# Tuning a nanobody against an iron-sulfur cluster assembly protein

The surface this nanobody covers is mostly β-strand, with exposed hydrophobic side chains among small polar ones and an arginine. It belongs to an iron-sulfur cluster assembly protein from Methylobacteriaceae, possibly a single domain of it. All structures and binding effects here are computational predictions, not measurements.

Target sequence: MAITRDHVLKALSTVTVDRGGTTLPGSGRLSQVVIDAGGRVMFSISIDPSEAERFEPVRREAEGRVLALPGVSSVLASLTSERPNAPGPGAPRQS

Starting nanobody: QVQLQESGGGLVQAGGSLRLSCAASGNISLFAIMGWYRQAPGKEREFVAAIDSGGSTMYADSVKGRFTISRDNAKNTVYLQMNSLKPEDTAVYYCASFFGDYWGQGTQVTVSS

Predicted structure:
């Protein structure tokens, strides 16, 4: 029984990130979801460092929703405090 | 440029231990899940362990209790402590950034019986 990215995204759509009901996938904060053949699922949630305490419950809820899916053996959901590869002063554009 | 350098591989007897290191350049290890895959001859590449910037970890079932992943964010370095090694752990071990799609060149681990 193979878990798919669509299954994971659907489960994550039940997780909201604000009082307006913005879903985690709809928030622009969710990384690509990595799934391997053993049912291991990994993803990250982009936040500003000042948001870390507010988003820990979101991370925990997201982890739990995906872990509950059939075919998932373990989940690593992480908060990342960044804009990966954001252009710095010396980087004229992103690729 | 992004650079991942593995070290610590080698030949070890069954029951022995090795510690692999992966030094990363750039900002990749501060913002990403990093970890290890391995590939034995004739087999598909297999997940071993992952760790995020906050220290949360994930392990393949075949290595739980024997391997420990850790990281030093100040040095952008990830470590894999491998204990109670078995011949089935023989493989090339690759350090990886899971979302930036960066891989090291691999380090050979050979466990003799």
């Amino acid at each position: 029984m193979a878990i798919t990215r669509d299954h994971v995204l659907k489960a994550l759509s039940t997780v909201t990130v604000d009082r307006g009901g913005t879903t985690l996938p709809g928030s622009g904060r969710l990384s690509q979801v990595v799934i391997d053949a053993g049912g291991r699922v990994m993803f990250s949630i982009s936040i500003d460092p000042s948001e870390a305490e507010r988003f820990e419950p979101v991370r925990r809820e997201a982890e739990g929703r995906v872990l509950a899916l059939p075919g998932v053996s373990s989940v690593l959901a992480s908060l990342t405090s960044e804009r990966p590869n954001a252009p710095g002063p010396g980087a004229p554009r992103q690729s | 440029q992004v650079q991942l350098q593995e070290s610590g591989g080698g030949l070890v007897q069954a029951g022995g231990s090795l510690r692999l290191s992966c030094a990363a350049s750039g900002n990749i290890s501060l913002f990403a899940i990093m970890g290890w895959y391995r590939q034995a001859p004739g087999k598909e590449r297999e997940f071993v362990a992952a760790i995020d910037s906050g220290g949360s970890t994930m392990y393949a079932d075949s290595v739980k209790g024997r391997f420990t992943i850790s990281r030093d964010n100040a040095k952008n370095t990830v470590y894999l402590q491998m204990n109670s090694l078995k011949p089935e752990d023989t493989a090339v071990y690759y350090c990886a950034s899971f979302f930036g799609d960066y891989w090291g060149q691999g380090t050979q681990v050979t466990v003799s019986s």

Numbering runs sequentially along each chain rather than following an antibody scheme. At the start, binder I33 in CDR1 lies against target M42 and L76, and framework F47 against target R40 and M42. In CDR2, D52 meets target S78, while M58 stretches across target R40, M42, S74, V75 and L76. In CDR3, F98 touches target M42 and F99 touches target S31.

Every swap is in the binder, and each mutant is compared with the parent, the best design so far.

## 1. D52->E/F99->D

Here's the takeaway for D52->E/F99->D: predicted binding improves. The longer E52 keeps the contact with target S78, adds a hydrogen bond to it and reaches target L76. D99 gives up the phenylalanine's contact with target S31 and only grazes S44.

The pose shifts. Binder S53 gains hydrogen bonds to target S78 and the L79 backbone, and binder I33 trades target L76 for F43. Better polar pairing along this strand may explain the gain, though neither swap is isolated. This mutant becomes the parent.

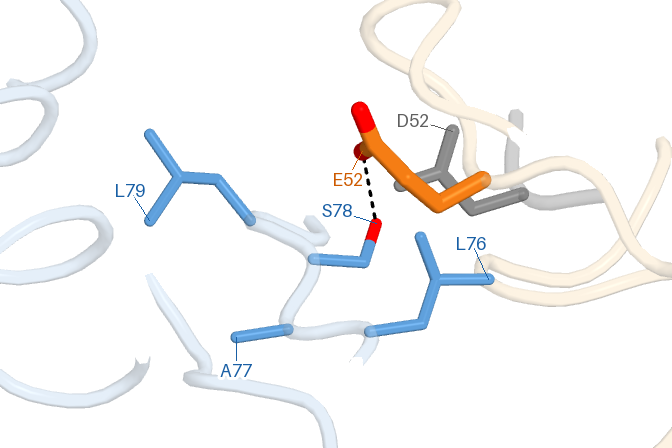
D52->E near target L76, S78 and L79, with the old side chain gray, the new one orange and target residues blue. These views use one predicted model apiece and draw its polar contacts as dashes; a bond that most other predictions lack is treated as absent in the text.

## 2. I33->G/F98->K

Incorporating I33->G/F98->K is predicted to reduce affinity sharply, and no reliable pose emerges. In the parent, both binder residues rest on target M42, with I33 also touching F43 and S78. Glycine removes one hydrophobic side chain and lysine puts a charge in place of the other, so either could undo the packing.

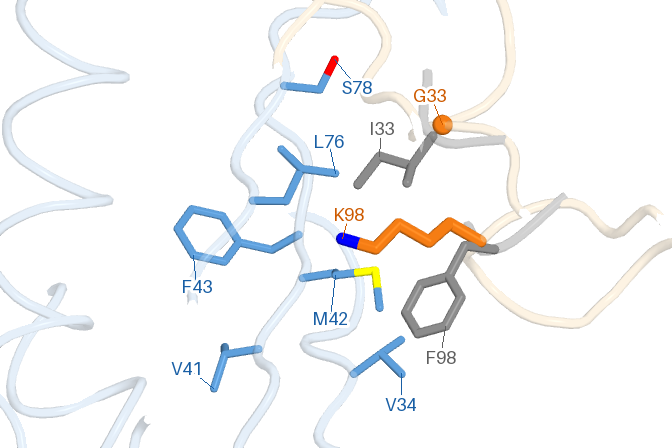
I33->G/F98->K laid onto the parent's pose, near target V34, M42, F43 and S78.

## 3. A32->P

Relative to the parent, A32->P probably binds far worse in the model, which cannot place it confidently. Binder A32 sits against target T80. Proline restricts the backbone and might not suit CDR1 in this parent, but the contact itself offers no explanation.

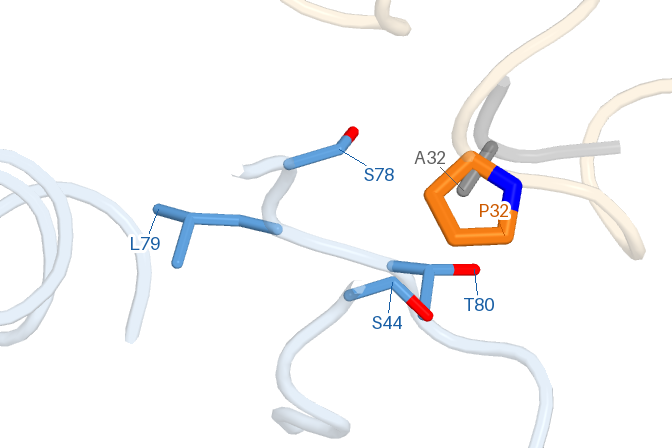
A32->P laid onto the parent's pose, near target S44, S78 and T80.

## 4. A50->M/S53->Q/D99->E

A50->M/S53->Q/D99->E is expected to weaken binding greatly, leaving the pose uncertain. In the parent, A50 brushes target M42 and L76, S53 hydrogen-bonds to target S78 and the L79 backbone, and D99 grazes target S44. All the replacements are longer, so crowding or misplaced polar groups are plausible causes. The parent stays.

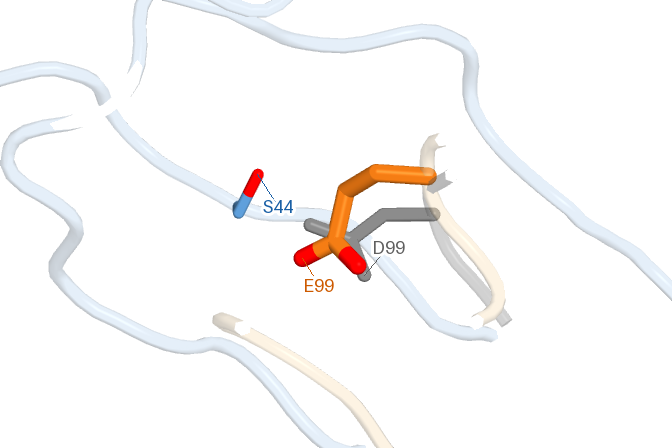
D99->E laid onto the parent's pose, beside target S44.

## 5. I33->E

The takeaway for I33->E is that predicted binding deteriorates badly, with no dependable pose. The isoleucine lies against target M42, F43 and S78. A carboxylate there would lose water without finding a positive partner among those residues. This lone swap suggests that the site needs nonpolar packing.

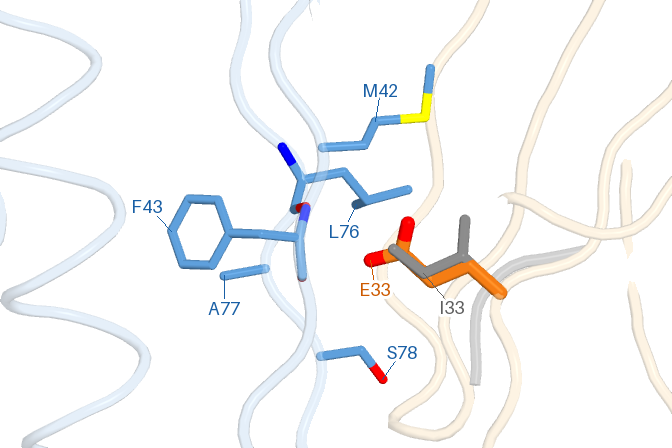
I33->E laid onto the parent's pose, near target M42, F43 and S78.

## 6. A50->G/D101->P

Incorporating A50->G/D101->P should, by prediction, cut affinity steeply, and the complex is not confidently modelled. Binder A50 only skims target M42 and L76, and D101 has no lasting target contact, so lost contacts explain little. Glycine may loosen the start of CDR2, or proline may distort CDR3.

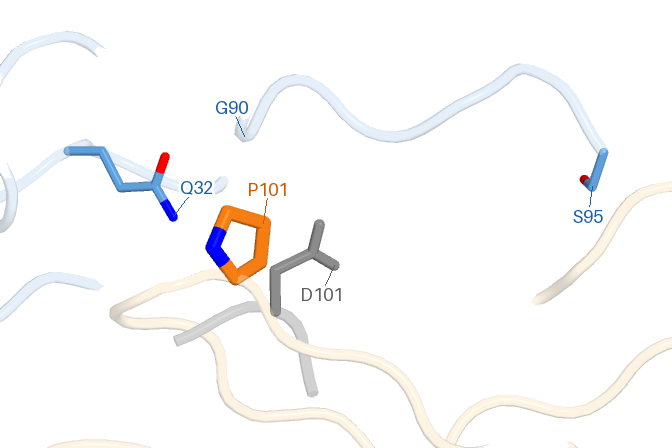
D101->P with target Q32, G90 and S95.

## 7. A50->W

Compared with the parent, A50->W is predicted to bind much worse and finds no trustworthy pose. The alanine's light touch on target M42 and L76 could suggest space for a larger hydrophobic group. An indole probably exceeds that space, which lies close to where binder I33 and M58 already pack.

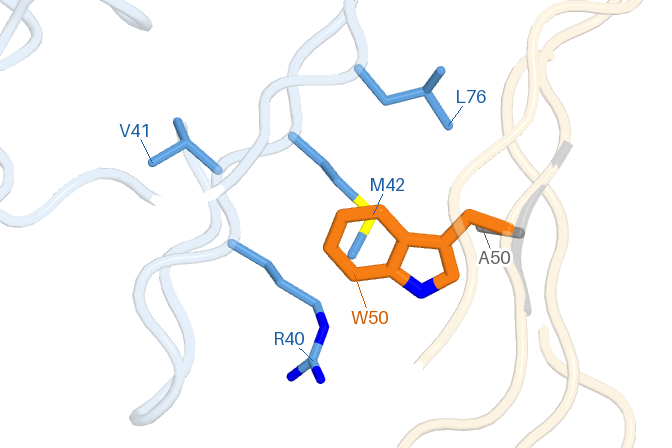
A50->W laid onto the parent's pose, near target R40, M42 and L76.

## 8. S53->N

S53->N is expected to improve binding. Like the serine, N53 hydrogen-bonds to target S78 and the L79 backbone. The pose shifts, and binder I33 moves off target F43 and back onto L76. Since the hydrogen-bond partners are unchanged, the benefit may come from how the short amide seats the binder against the strand. N53 is carried forward.

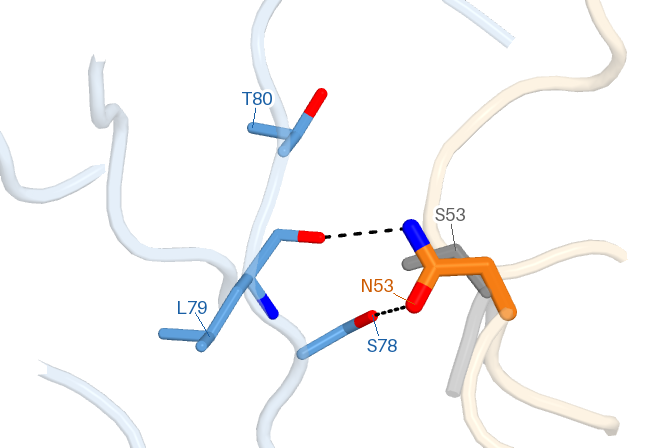
S53->N beside target S78, L79 and T80.

## 9. S29->M/A50->D/M58->G

For S29->M/A50->D/M58->G, the takeaway is a large drop in predicted binding, without a credible pose. Binder S29 has no stable target contact. The other swaps look more disruptive: D50 brings a charge near target M42 and L76, and G58 deletes the side chain that spans target R40, M42 and S74 through L76. Their effects cannot be separated.

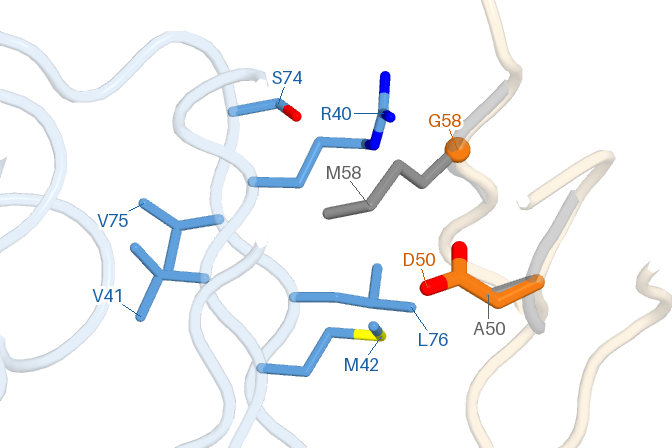
A50->D/M58->G laid onto the parent's pose, near target R40, M42, S74 and L76.

## 10. A32->P

Incorporating A32->P into the N53 parent is predicted to lower affinity drastically, again with no convincing pose. Binder A32 now makes a backbone hydrogen bond to target S78 as well as touching T80. As in mutant 3, the loop in this setting may not accommodate proline, but the contacts do not establish why.

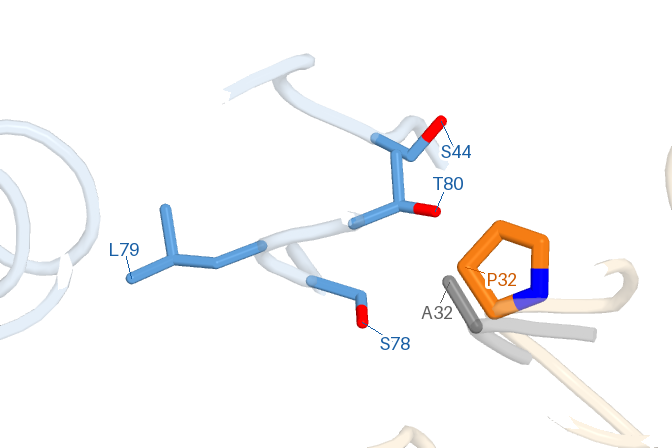
A32->P near target S44, S78, L79 and T80.

## 11. I51->W/Y59->F

Relative to the parent, I51->W/Y59->F probably binds worse, according to the prediction. W51 only brushes target L76, as the isoleucine does, so its bulk adds no useful packing. F59 lacks the tyrosine hydroxyl and loses a faint contact with target R40. The pose shifts, perhaps because CDR2 must adjust around the tryptophan. Neither swap is kept.

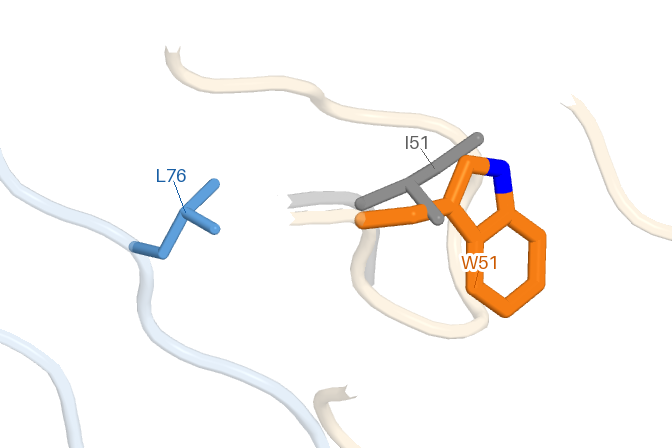
I51->W beside target L76.

## 12. F98->N

F98->N is expected to weaken binding severely. In this parent, the binder's phenyl ring covers target V34, M42 and F43, whereas asparagine retains only a glancing contact with V34. A small polar amide is a poor match for that hydrophobic patch, and the lost packing is the likely cause.

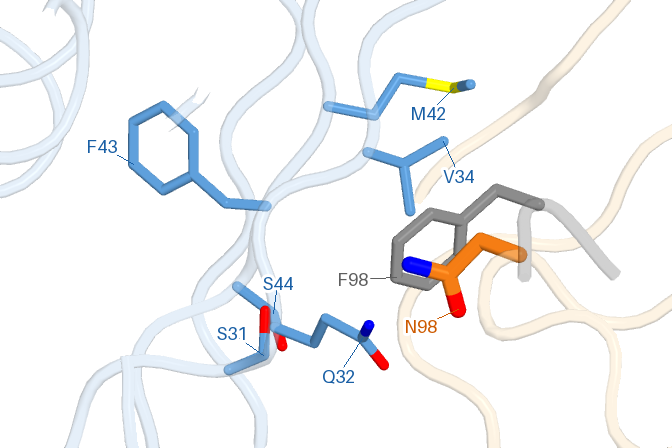
F98->N near target V34, M42 and F43.

## 13. S29->N/M58->Q

The takeaway for S29->N/M58->Q: predicted binding deteriorates greatly. N29 picks up a slight contact with target T80. Q58 hydrogen-bonds to target R40, S74 and the V75 backbone and still rests on L76, but loses methionine's contact with M42. Binder I33 regains target F43.

The new hydrogen bonds may not repay the cost of burying an amide and losing nonpolar contact, although N29 could also contribute. The parent stays.

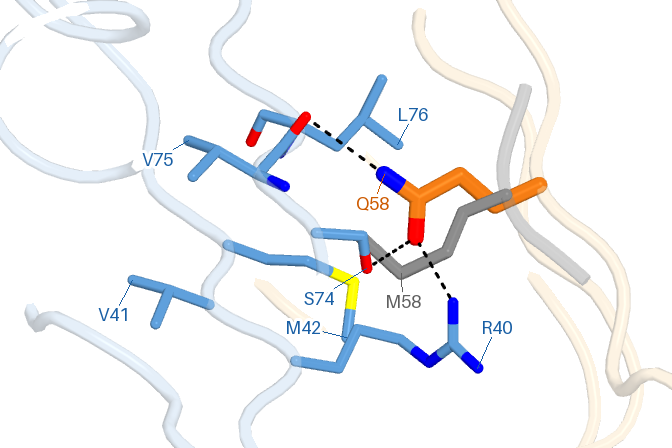
M58->Q near target R40, M42, S74, V75 and L76.

## 14. N53->Q/S56->V

Incorporating N53->Q/S56->V is computed to reduce affinity heavily, and the pose is unresolved. An extra methylene at binder position 53 could carry the amide past target S78 and the L79 backbone, which would also fit mutant 4. However, Q53 is not tested alone, and valine replaces a binder serine that skims target L76.

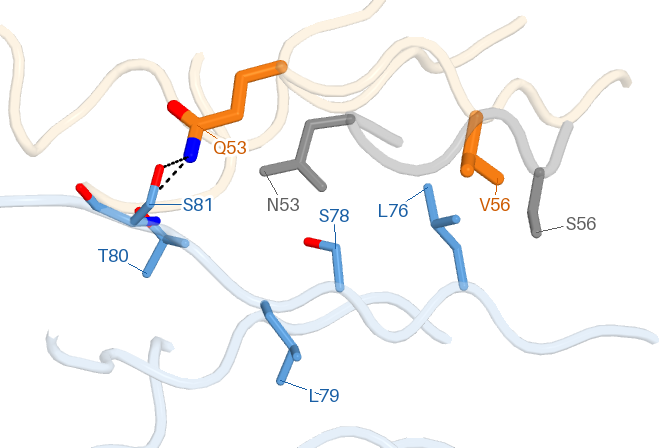
N53->Q/S56->V near target L76, S78, L79 and T80.

## 15. I33->F/Y59->Q

Against the parent, I33->F/Y59->Q is predicted to bind far worse, with no reliable placement. Binder I33 fits against target M42, L76 and S78, while Y59 just reaches target R40. Phenylalanine preserves hydrophobicity, so if it is responsible, size or shape is the likely problem. Losing the tyrosine may matter too.

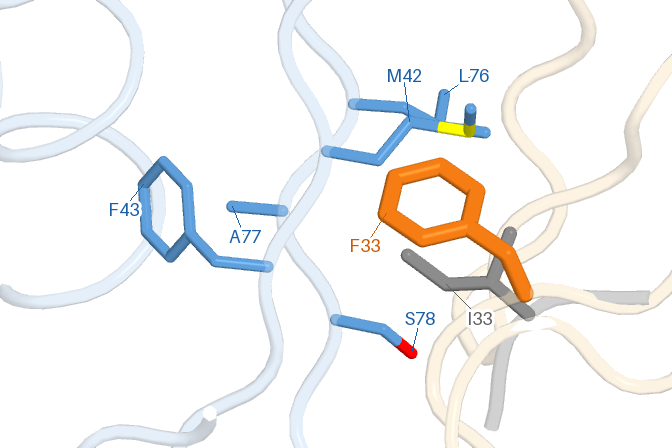
I33->F laid onto the parent's pose, near target M42, L76 and S78.

## 16. N27->E/M58->Y

N27->E/M58->Y is expected to weaken binding markedly, and no firm pose results. Binder N27 makes no persistent target contact, so suspicion falls on position 58, without proof. A rigid ring may be unable to follow the surface from target R40 and M42 to L76 as flexible methionine does.

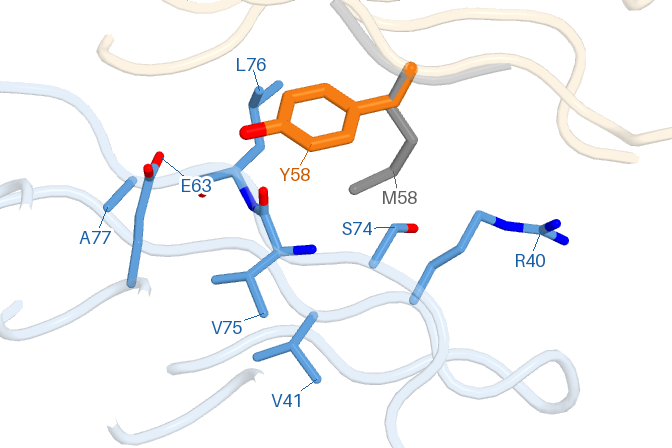
M58->Y laid onto the parent's pose, near target R40, S74, V75 and L76.

## 17. L30->S/S56->R

Here the takeaway for L30->S/S56->R is that predicted binding improves. Binder S30 touches target E82, where the leucine has no steady contact. Binder R56 replaces serine's faint contact with target L76 by reaching a helix, forming a salt bridge with target E56 and lying against target R59.

That neighbouring positive charge is a possible penalty, apparently outweighed by the new contacts. Either swap could supply the gain, and both enter the parent.

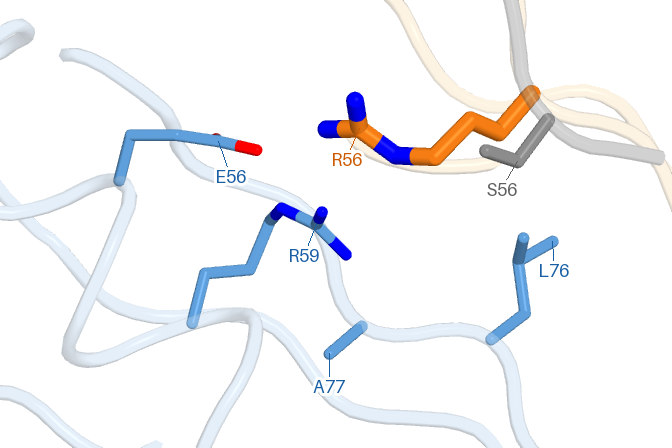
Binder S56->R near target E56, R59 and L76.

## 18. F31->I/A32->P/G54->A

Incorporating F31->I/A32->P/G54->A is predicted to boost affinity. Binder P32 keeps the contact with target T80 and adds S44. It also keeps the backbone hydrogen bond to target S78, presumably through its carbonyl, since proline has no amide hydrogen. Binder F47 regains target M42. Binder positions 31 and 54 lack steady target contacts both before and after.

A32->P alone fares very poorly in mutants 3 and 10, so its effect seems to depend on context. The accompanying swaps, or those inherited from mutant 17, may let the loop accept proline. All three swaps are kept.

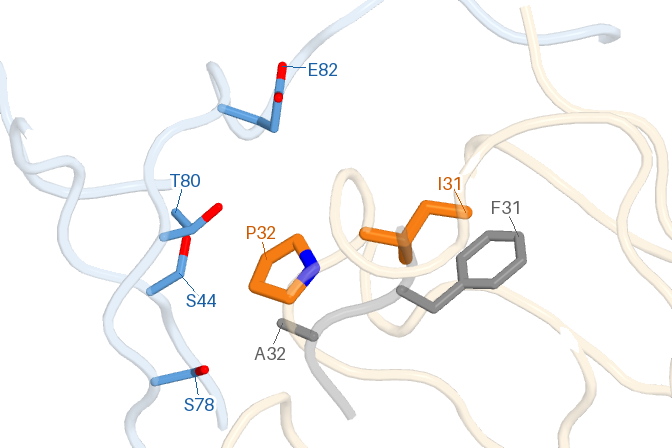
F31->I/A32->P near target S44, S78, T80 and E82.

## The resulting design

Mutant 18 is the best overall, with a confidently modelled interface and far better predicted binding than the start. It carries L30->S/F31->I/A32->P/D52->E/S53->N/G54->A/S56->R/F99->D.

Final nanobody: QVQLQESGGGLVQAGGSLRLSCAASGNISSIPIMGWYRQAPGKEREFVAAIENAGRTMYADSVKGRFTISRDNAKNTVYLQMNSLKPEDTAVYYCASFDGDYWGQGTQVTVSS

In this model, binder D99 rests against target Q32. Binder Y102 hydrogen-bonds to the target P87 backbone and lies on G88 and P89, while framework W103 meets target P92. The earlier hydrogen bonds from binder N53 are no longer among the main contacts.

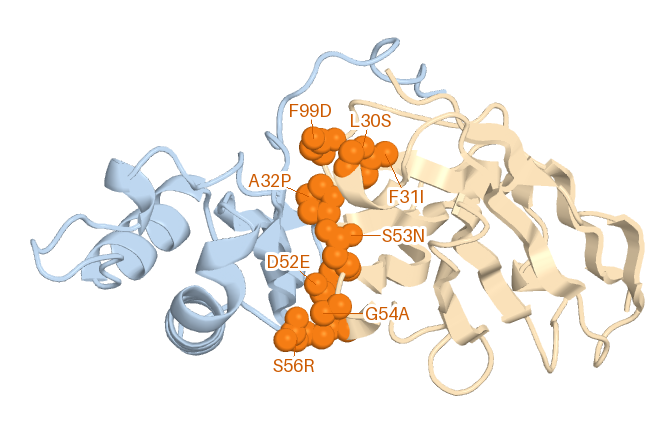
The final complex, with the target pale blue, the binder pale orange and side chains that differ from the start as orange spheres.

## What this target wants

The predictions favor a closely fitted hydrophobic centre around target M42. On the binder, that means a branched aliphatic I33, an aromatic F98 over target V34, M42 and F43, and a flexible M58 reaching target L76, with F47 alongside. The evidence is most direct at positions 33 and 98, where swaps are tested alone.

Around that centre, they favor binder E52 hydrogen-bonding to target S78, a short polar residue such as asparagine at 53, a small S30 by target E82, and R56 reaching target E56. Of these, only N53 is tested alone. Proline at binder position 32 is favored only with the final design's surrounding swaps.

The predictions argue against charged or polar replacements in the centre, stripping its side chains, or forcing larger rings into it. Binder position 50 is best left as alanine, since every mutant that changes it fares far worse. Extra hydrogen bonds appear to be a poor trade when they displace packing on target M42.